The target was the UPF0200 protein MmarC6_1392 from Methanococcus maripaludis.

Target sequence: MKLIGITGMPGSGKSAITKLAEKYKIIVVSMGDVVRYETSKQGLRLNPENVGNTAVKLREIHGKEAIAVPCLNYVNEKYKCEDFVIIEGIRSIYEVNYLKKHAELDVIAIHSSPKTRFERLSGRNREDDSNDWNTFVERDERELNFSIGSVISLADYMVVNEGNYMDFMNDLENTFKKVINVI

Starting minibinder: MKLDEDDKKSLERSKRYLLSLLVRVRGYDEEKAKKFVEKYGLLFMYTQLIDEFFDSEDFEEFVREKLR

The two are predicted to dock like this:
Amino acid sequence: MKLIGITGMPGSGKSAITKLAEKYKIIVVSMGDVVRYETSKQGLRLNPENVGNTAVKLREIHGKEAIAVPCLNYVNEKYKCEDFVIIEGIRSIYEVNYLKKHAELDVIAIHSSPKTRFERLSGRNREDDSNDWNTFVERDERELNFSIGSVISLADYMVVNEGNYMDFMNDLENTFKKVINVI
Amino acid sequence: MKLDEDDKKSLERSKRYLLSLLVRVRGYDEEKAKKFVEKYGLLFMYTQLIDEFFDSEDFEEFVREKLR
Repeated sequence: MKLIGITGMPGSGKSAITKLAEKYKIIVVSMGDVVRYETSKQGLRLNPENVGNTAVKLREIHGKEAIAVPCLNYVNEKYKCEDFVIIEGIRSIYEVNYLKKHAELDVIAIHSSPKTRFERLSGRNREDDSNDWNTFVERDERELNFSIGSVISLADYMVVNEGNYMDFMNDLENTFKKVINVI
Repeated sequence: MKLDEDDKKSLERSKRYLLSLLVRVRGYDEEKAKKFVEKYGLLFMYTQLIDEFFDSEDFEEFVREKLR
């Protein structure tokens, strides 16, 4: 089984991977799925406090490798017969290093400039999205402090999403085919 | 829980973002928002590692309940 990590700053277009996962019939696992699974295993209801406290506990137990440790256990337990599993929501270089040490992993980073990402997020009218530039910058600063910049810079593949949607989708699919060895 | 220097920086950034979101974007009272951030900042930091759980409906309900 090979893992495929998907990363990128907020508003970079990471959600496009869902369409490719459906096309190639590849399972997508998020870090959120893992924490919800761990929360349910404790017999706790899935609400913001219980899920958040579980994430805190996993950080206390596993340190900077945090969610990656239970993520690998979850994938090996649930999807051991799968050839590929996509891991969405990797934000820390420590998580990448853990997964590469214990499994086969390629990381695909999706990049868009801050201006482009701000315009996309502002136009979506979502409660967690910033329609204020200062708040958008604070969100980016938080992501960078989780070392997402290192994850992006050290990714095995990079796809730029700055212009035409069809060009982006073609580039992403071509990259994805290389990772799953379909060329 | 004892935080290392990297996590202390991450907590500071998470609190900054959360305060800015509550006050500048959502229009909550600054003093109430500061109290919320002090109480829930660590929780918010770690749920950001999983990002998708705090979508706008769940986040808004949680904030509304705690900032009443």

Every structure, gain, loss and tie described here was computed rather than measured.

The first candidate made the binder changes Asp7→Gln/Tyr17→Asp/Tyr46→Gln/Phe53→Val. Asp7 and Tyr46 had met the target's Arg59, Tyr17 had lain against Thr135, Glu138, Arg139 and Arg142, and Phe53 had touched Pro48. It ranked far worse than the start, which remained the baseline. No reliable pose emerged. Replacing a broad aromatic ring with a negative charge beside Glu138 was a plausible cause, though not an isolated one.

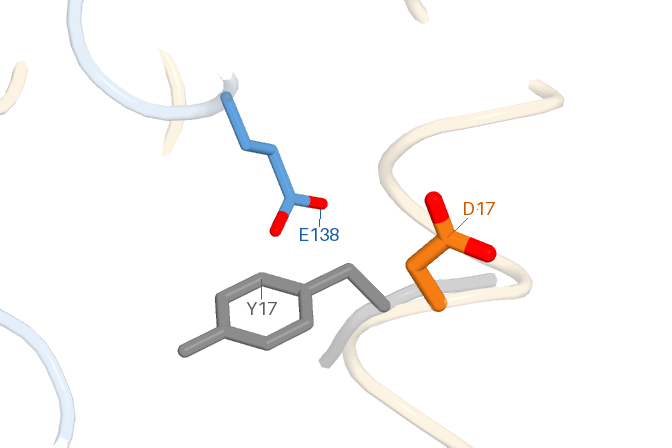
Tyr17→Asp near target Glu138, with the old binder overlaid on the new pose, the old side chain gray, the new one orange and the target blue. Throughout, dashed lines are the polar contacts of just the one model drawn; the description keeps to bonds found in a majority of the models.

Ser20→Asn/Arg24→Ile/Glu52→Tyr altered a hydrogen bond to target Thr135 and salt bridges to Asp132 and Arg36, respectively. The set was predicted to be harmless but was not kept. Asn20 and Ile24 stayed against their old partners, while Tyr52 hydrogen-bonded to target Glu88, perhaps offsetting the lost charge pairs.

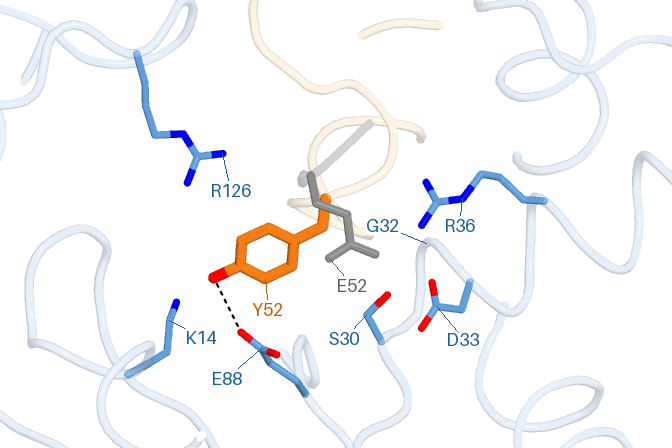
Glu52→Tyr among target Ser30, Asp33, Arg36 and Glu88.

Gln48→Met changed a residue in the binder's second helix that rested on target Arg142 and Phe146. It ranked better and became the baseline. Methionine kept the Arg142 contact and a backbone hydrogen bond to target Arg91. A nonpolar side chain may have suited the hydrocarbon stem of Arg142 better than an amide did.

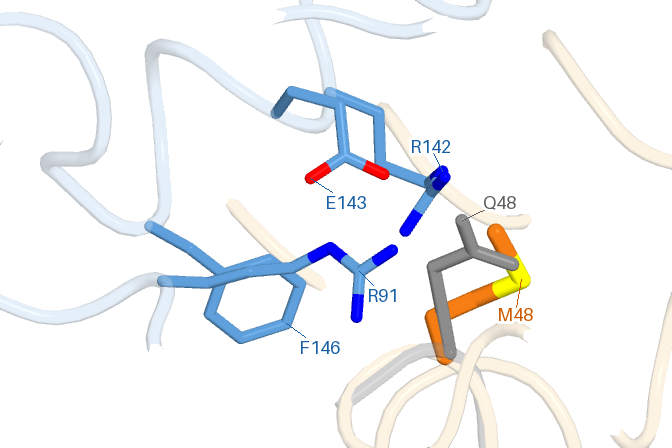
Gln48→Met with target Arg91, Arg142 and Phe146.

Next came Leu49→Val/Phe53→Tyr/Asp58→Glu/Glu60→Lys. Leu49 had touched target Phe146, Phe53 and, faintly, Asp58 had met Pro48, and binder Glu60 had no regular partner. The candidate came out ahead in the prediction, and all four changes were carried forward. Val49's backbone hydrogen-bonded to target Arg91, and the longer Glu58 reached Pro48 as Tyr53 drew away. Binder Phe44 and Thr47 also gained contacts, suggesting a better-seated second helix.

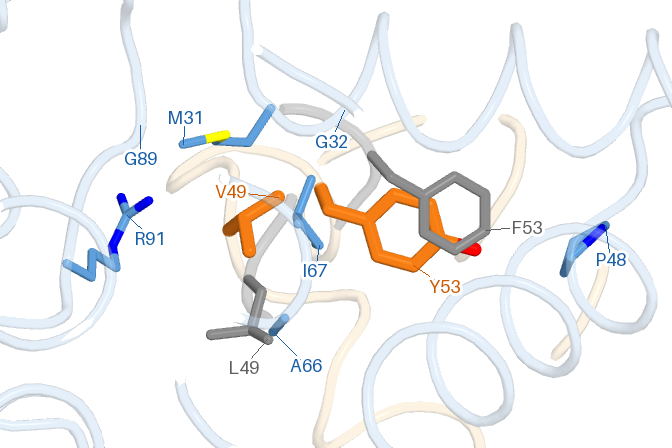
Leu49→Val/Phe53→Tyr with target Pro48, Ile67 and Arg91.

In Asp7→Tyr/Lys9→Asn/Tyr46→Gln, Asp7 had paired with target Arg59, Lys9 had grazed Asn145, and Tyr46 had covered Ala55, Val56 and Arg59. It ranked about level, so the baseline stood. Tyr7 leaned on Arg59 and Gln46 covered the same patch as before, so neither that salt bridge nor the ring at 46 appeared indispensable.

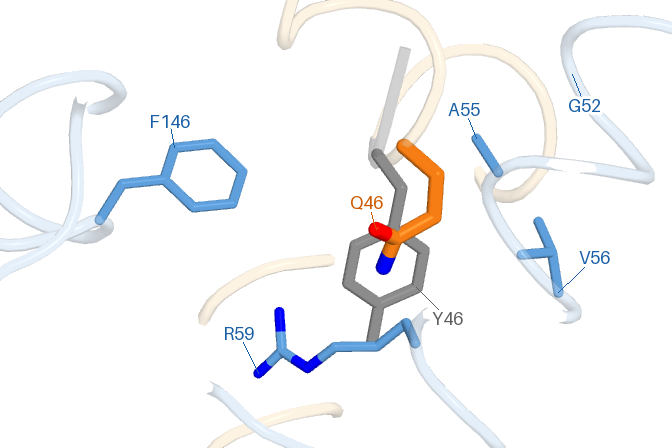
Tyr46→Gln against target Ala55, Val56 and Arg59.

Tyr46→Phe removed only the hydroxyl from the ring lying on that patch. The change was expected neither to help nor to hurt, and was left out. Phenylalanine held the same target residues, implying that the hydroxyl added little.

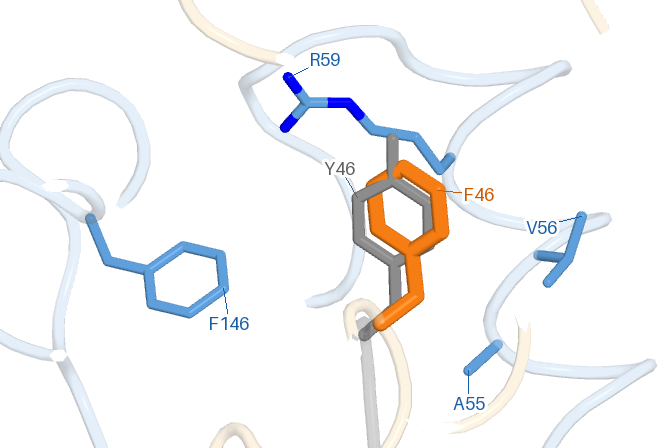
Tyr46→Phe beside target Ala55, Val56, Arg59 and Phe146.

Before Arg26→His/Met48→Tyr/Asp51→Glu, Arg26 had no consistent contact, Met48 lay on target Arg142, and Asp51 paired with Lys14 and Arg91. The ranking hardly moved, and the baseline stayed. His26 hydrogen-bonded to target Asp129, Tyr48 reached Val35 and Val51, and Glu51 kept the Lys14 bridge. Contacts lost elsewhere with target Arg142 and Phe146 may have cancelled those gains.

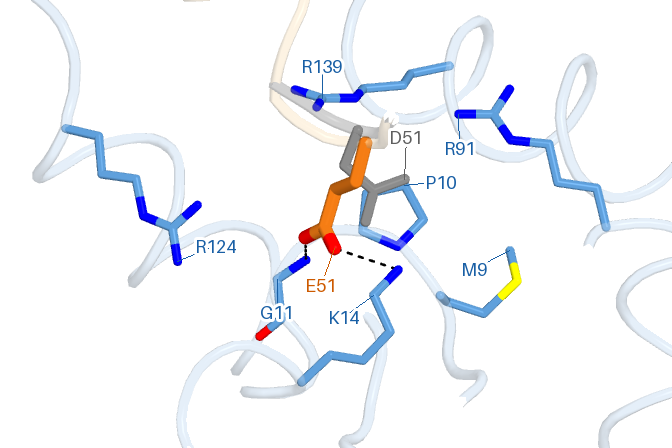
Asp51→Glu near target Pro10, Gly11, Lys14 and Arg91.

Asp7→Gln/Arg24→Lys/Phe44→Leu/Tyr46→Phe replaced the partners of target Arg59, Asp132, Pro48 and the Val56 patch, in that order. This candidate ranked far lower and was dropped. It could not be placed on the target with confidence. Phe46 had been harmless alone, which pointed to the other changes or their combination. Gln7 had also featured in the first candidate, but the tolerance of Tyr7 argued against blaming the lost salt bridge alone.

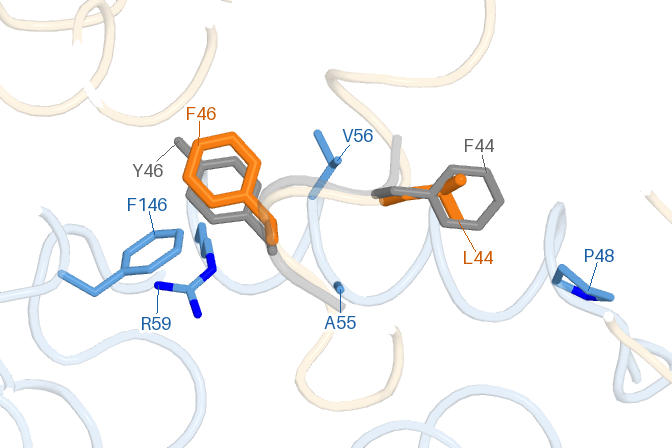
Phe44→Leu/Tyr46→Phe with target Pro48, Val56 and Arg59.

Met48→Ala cut the side chain resting on target Arg142 down to a methyl group. It ranked slightly higher and was adopted. Ala48 met Arg142 through a backbone hydrogen bond instead. Alanine, like methionine, is nonpolar and favors helices, which may have mattered more than size, although bulky tyrosine had been tolerated alongside other changes.

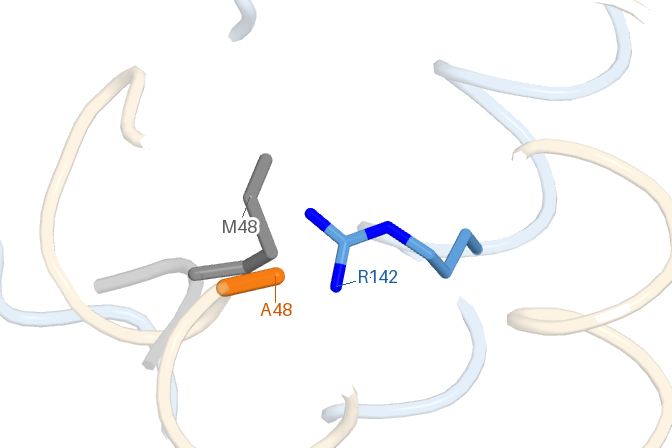
Met48→Ala beside target Arg142.

Lys60→His altered a residue in the binder's third helix that by now formed a salt bridge with target Asp128. It was predicted to be harmful, so lysine stayed. His60 found no lasting partner, probably because a shorter, mostly neutral side chain could not hold on to that acidic loop.

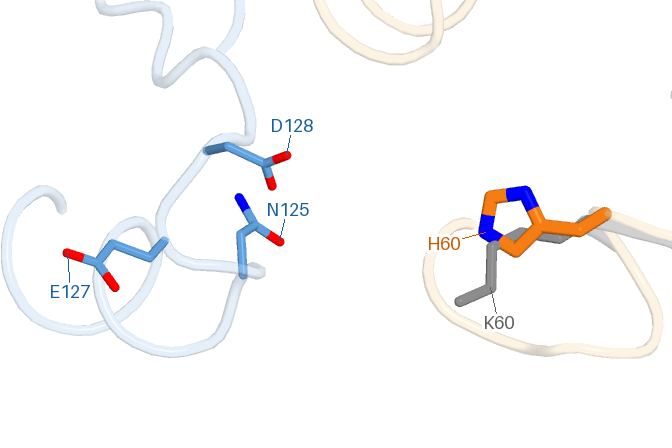
Lys60→His near target Asn125, Glu127 and Asp128.

Another candidate combined Lys9→His/Arg16→Tyr/Val25→His/Phe62→Tyr. On the target, Lys9 had brushed Asn145, Arg16 had lain on Glu138, Val25 on Asp128, Asp129 and Thr135, and Phe62 on Pro48 and Glu49. It came out far behind in the prediction and was discarded. Yet His9, His25 and Tyr62 made new hydrogen bonds to target Asn145, Ser130 and Glu49. Tyr16 scarcely reached Glu138, and some packing on Arg142 and Phe146 disappeared, but the contacts did not clearly explain so large a fall.

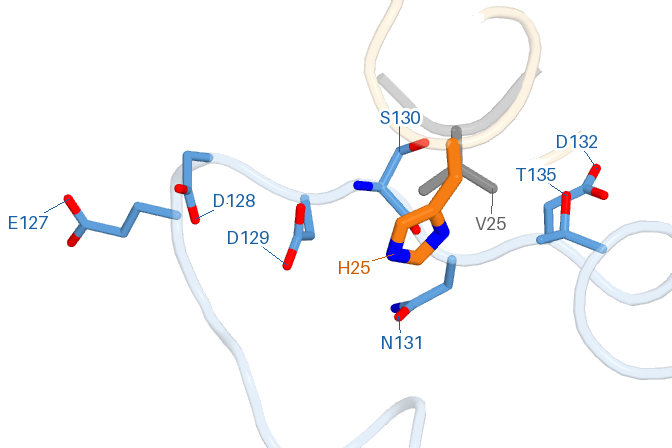
Val25→His with target Asp128, Asp129, Ser130 and Thr135.

Asp51→Glu was then tried alone, lengthening a binder loop residue that only skimmed target Arg91 in this baseline. It ranked about the same and was not retained. Glu51 formed a salt bridge with target Lys14 while binder Val49 and Ile50 lost some packing, possibly an even trade.

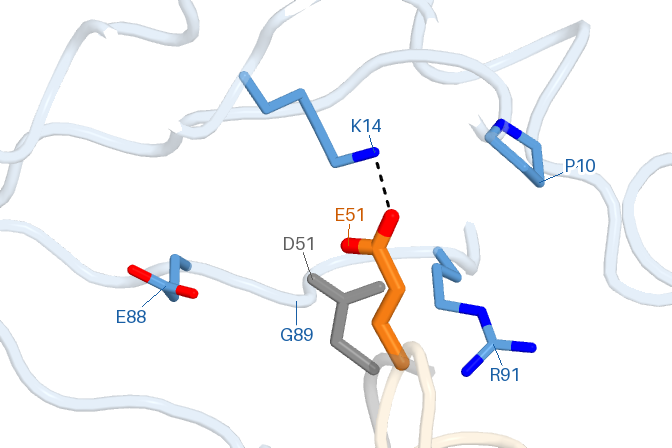
Asp51→Glu with target Lys14, Glu88 and Arg91.

Arg13→Leu/Tyr46→Met/Phe54→Glu spanned the interface. Arg13 had lain across target Glu141, Arg142 and Asn145, Tyr46 had covered the Val56 patch, and Phe54 had only grazed Arg142. The candidate ranked far better and became the baseline. Leu13 and Met46 kept their predecessors' partners, while Glu54 formed salt bridges with target Arg139 and Arg142. Adding a negative charge and removing a positive one near these arginines probably improved the charge match, though no change was tested separately.

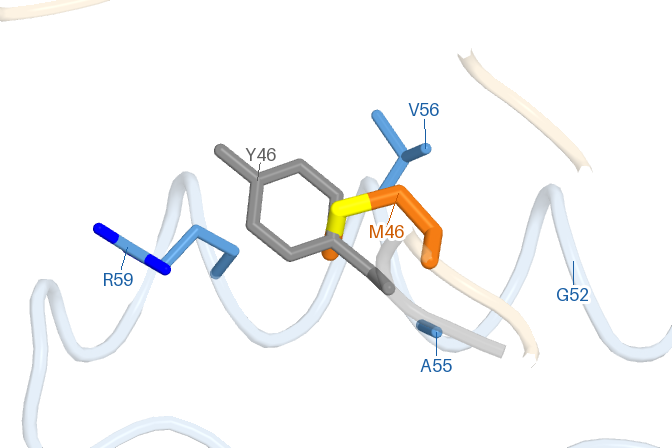
Tyr46→Met against target Gly52, Ala55, Val56 and Arg59.

Asp7→Glu/Val25→Glu/Lys66→Glu put glutamates where the binder had paired with target Arg59, touched Ser130 and Thr135, and brushed Glu49, respectively. The predicted effect was neutral, leaving the baseline in place. Glu7 preserved the salt bridge, Glu25 hydrogen-bonded to the backbone of target Asp132, and Glu66 had no stable contact. With no new salt bridge of their own, the extra charges apparently added little.

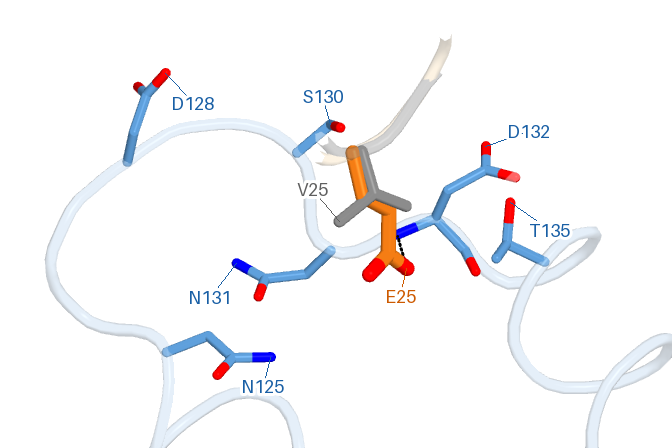
Val25→Glu near target Ser130, Asp132 and Thr135.

Glu58→Trp placed a large ring where the third helix touched target Pro48. It ranked neither higher nor lower and was set aside. Tryptophan spread over target Asn47, Pro48 and Val51, but binder Phe44, Val49 and Ile50 lost contacts, which may have balanced the added surface.

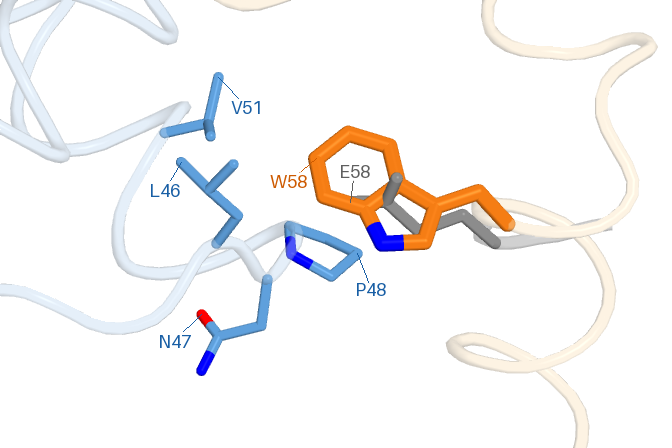
Glu58→Trp beside target Asn47, Pro48 and Val51.

Asp6→Tyr/Ser10→Gln/Ser20→Gln enlarged small polar residues along the first helix. Asp6 had paired with target Lys64, Ser10 had met Asn145 and Phe146, and Ser20 had met Thr135 and Glu138. The set was expected to hurt badly and was rejected. No dependable pose was found, so crowding of a close-fitting helix face was only a possible explanation.

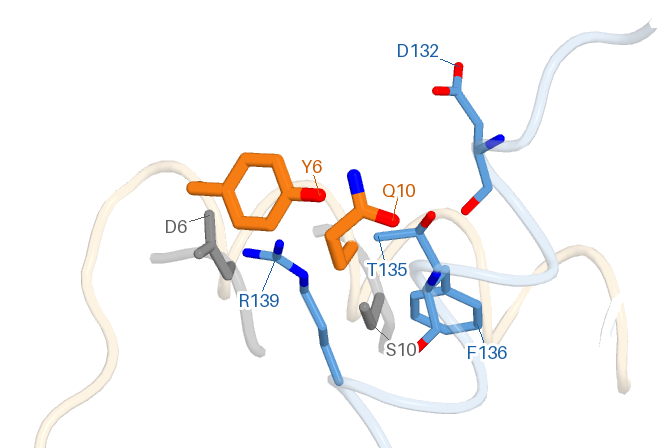
Asp6→Tyr/Ser10→Gln with target Asp132, Thr135, Phe136 and Arg139, the old binder overlaid on the new pose.

The best design overall was the candidate that added Arg13→Leu/Tyr46→Met/Phe54→Glu. It also carried Gln48→Ala/Leu49→Val/Phe53→Tyr/Asp58→Glu/Glu60→Lys relative to the start, and it ranked far better than that design, with a confidently predicted interface.

Final sequence: MKLDEDDKKSLELSKRYLLSLLVRVRGYDEEKAKKFVEKYGLLFMMTAVIDEYEDSEEFKEFVREKLR

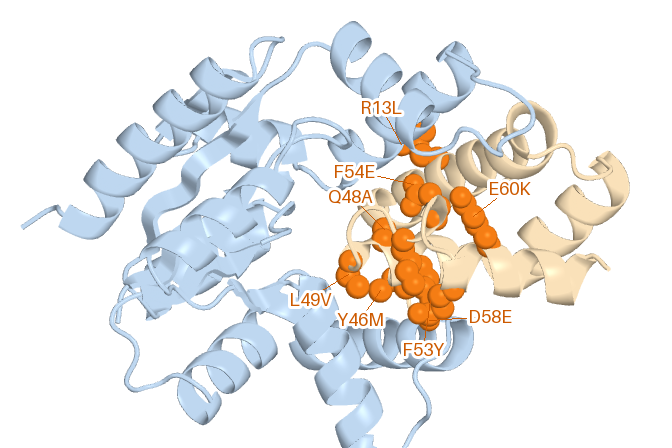
The final complex, with the target pale blue, the binder pale orange and side chains that differ from the start as orange spheres.

The predictions favored an acidic binder loop facing the target's basic residues: Asp51 with Lys14 and Arg91, Glu52 with Arg124, Glu54 with Arg139 and Arg142, and Asp55 with Arg139. On the first helix, they favored Leu13 and Tyr17 packed around target Arg142, small polar residues at 10 and 20, and N-terminal acids facing target Arg59 and Lys64.

On the second helix, alanine did best at 48, while 46 accepted several side chains able to cover target Val56. Binder Met45 and Phe62 supplied nonpolar surface for target Phe146 and Pro48, and lysine was preferred to histidine at binder position 60.

The combinations to avoid were those that put an acid at 17, enlarged 6, 10 and 20 together, included Gln7, or brought rings to 9, 16 and 25, though individual blame remained uncertain. Extra hydrogen bonds or bulk did not by themselves earn a higher rank.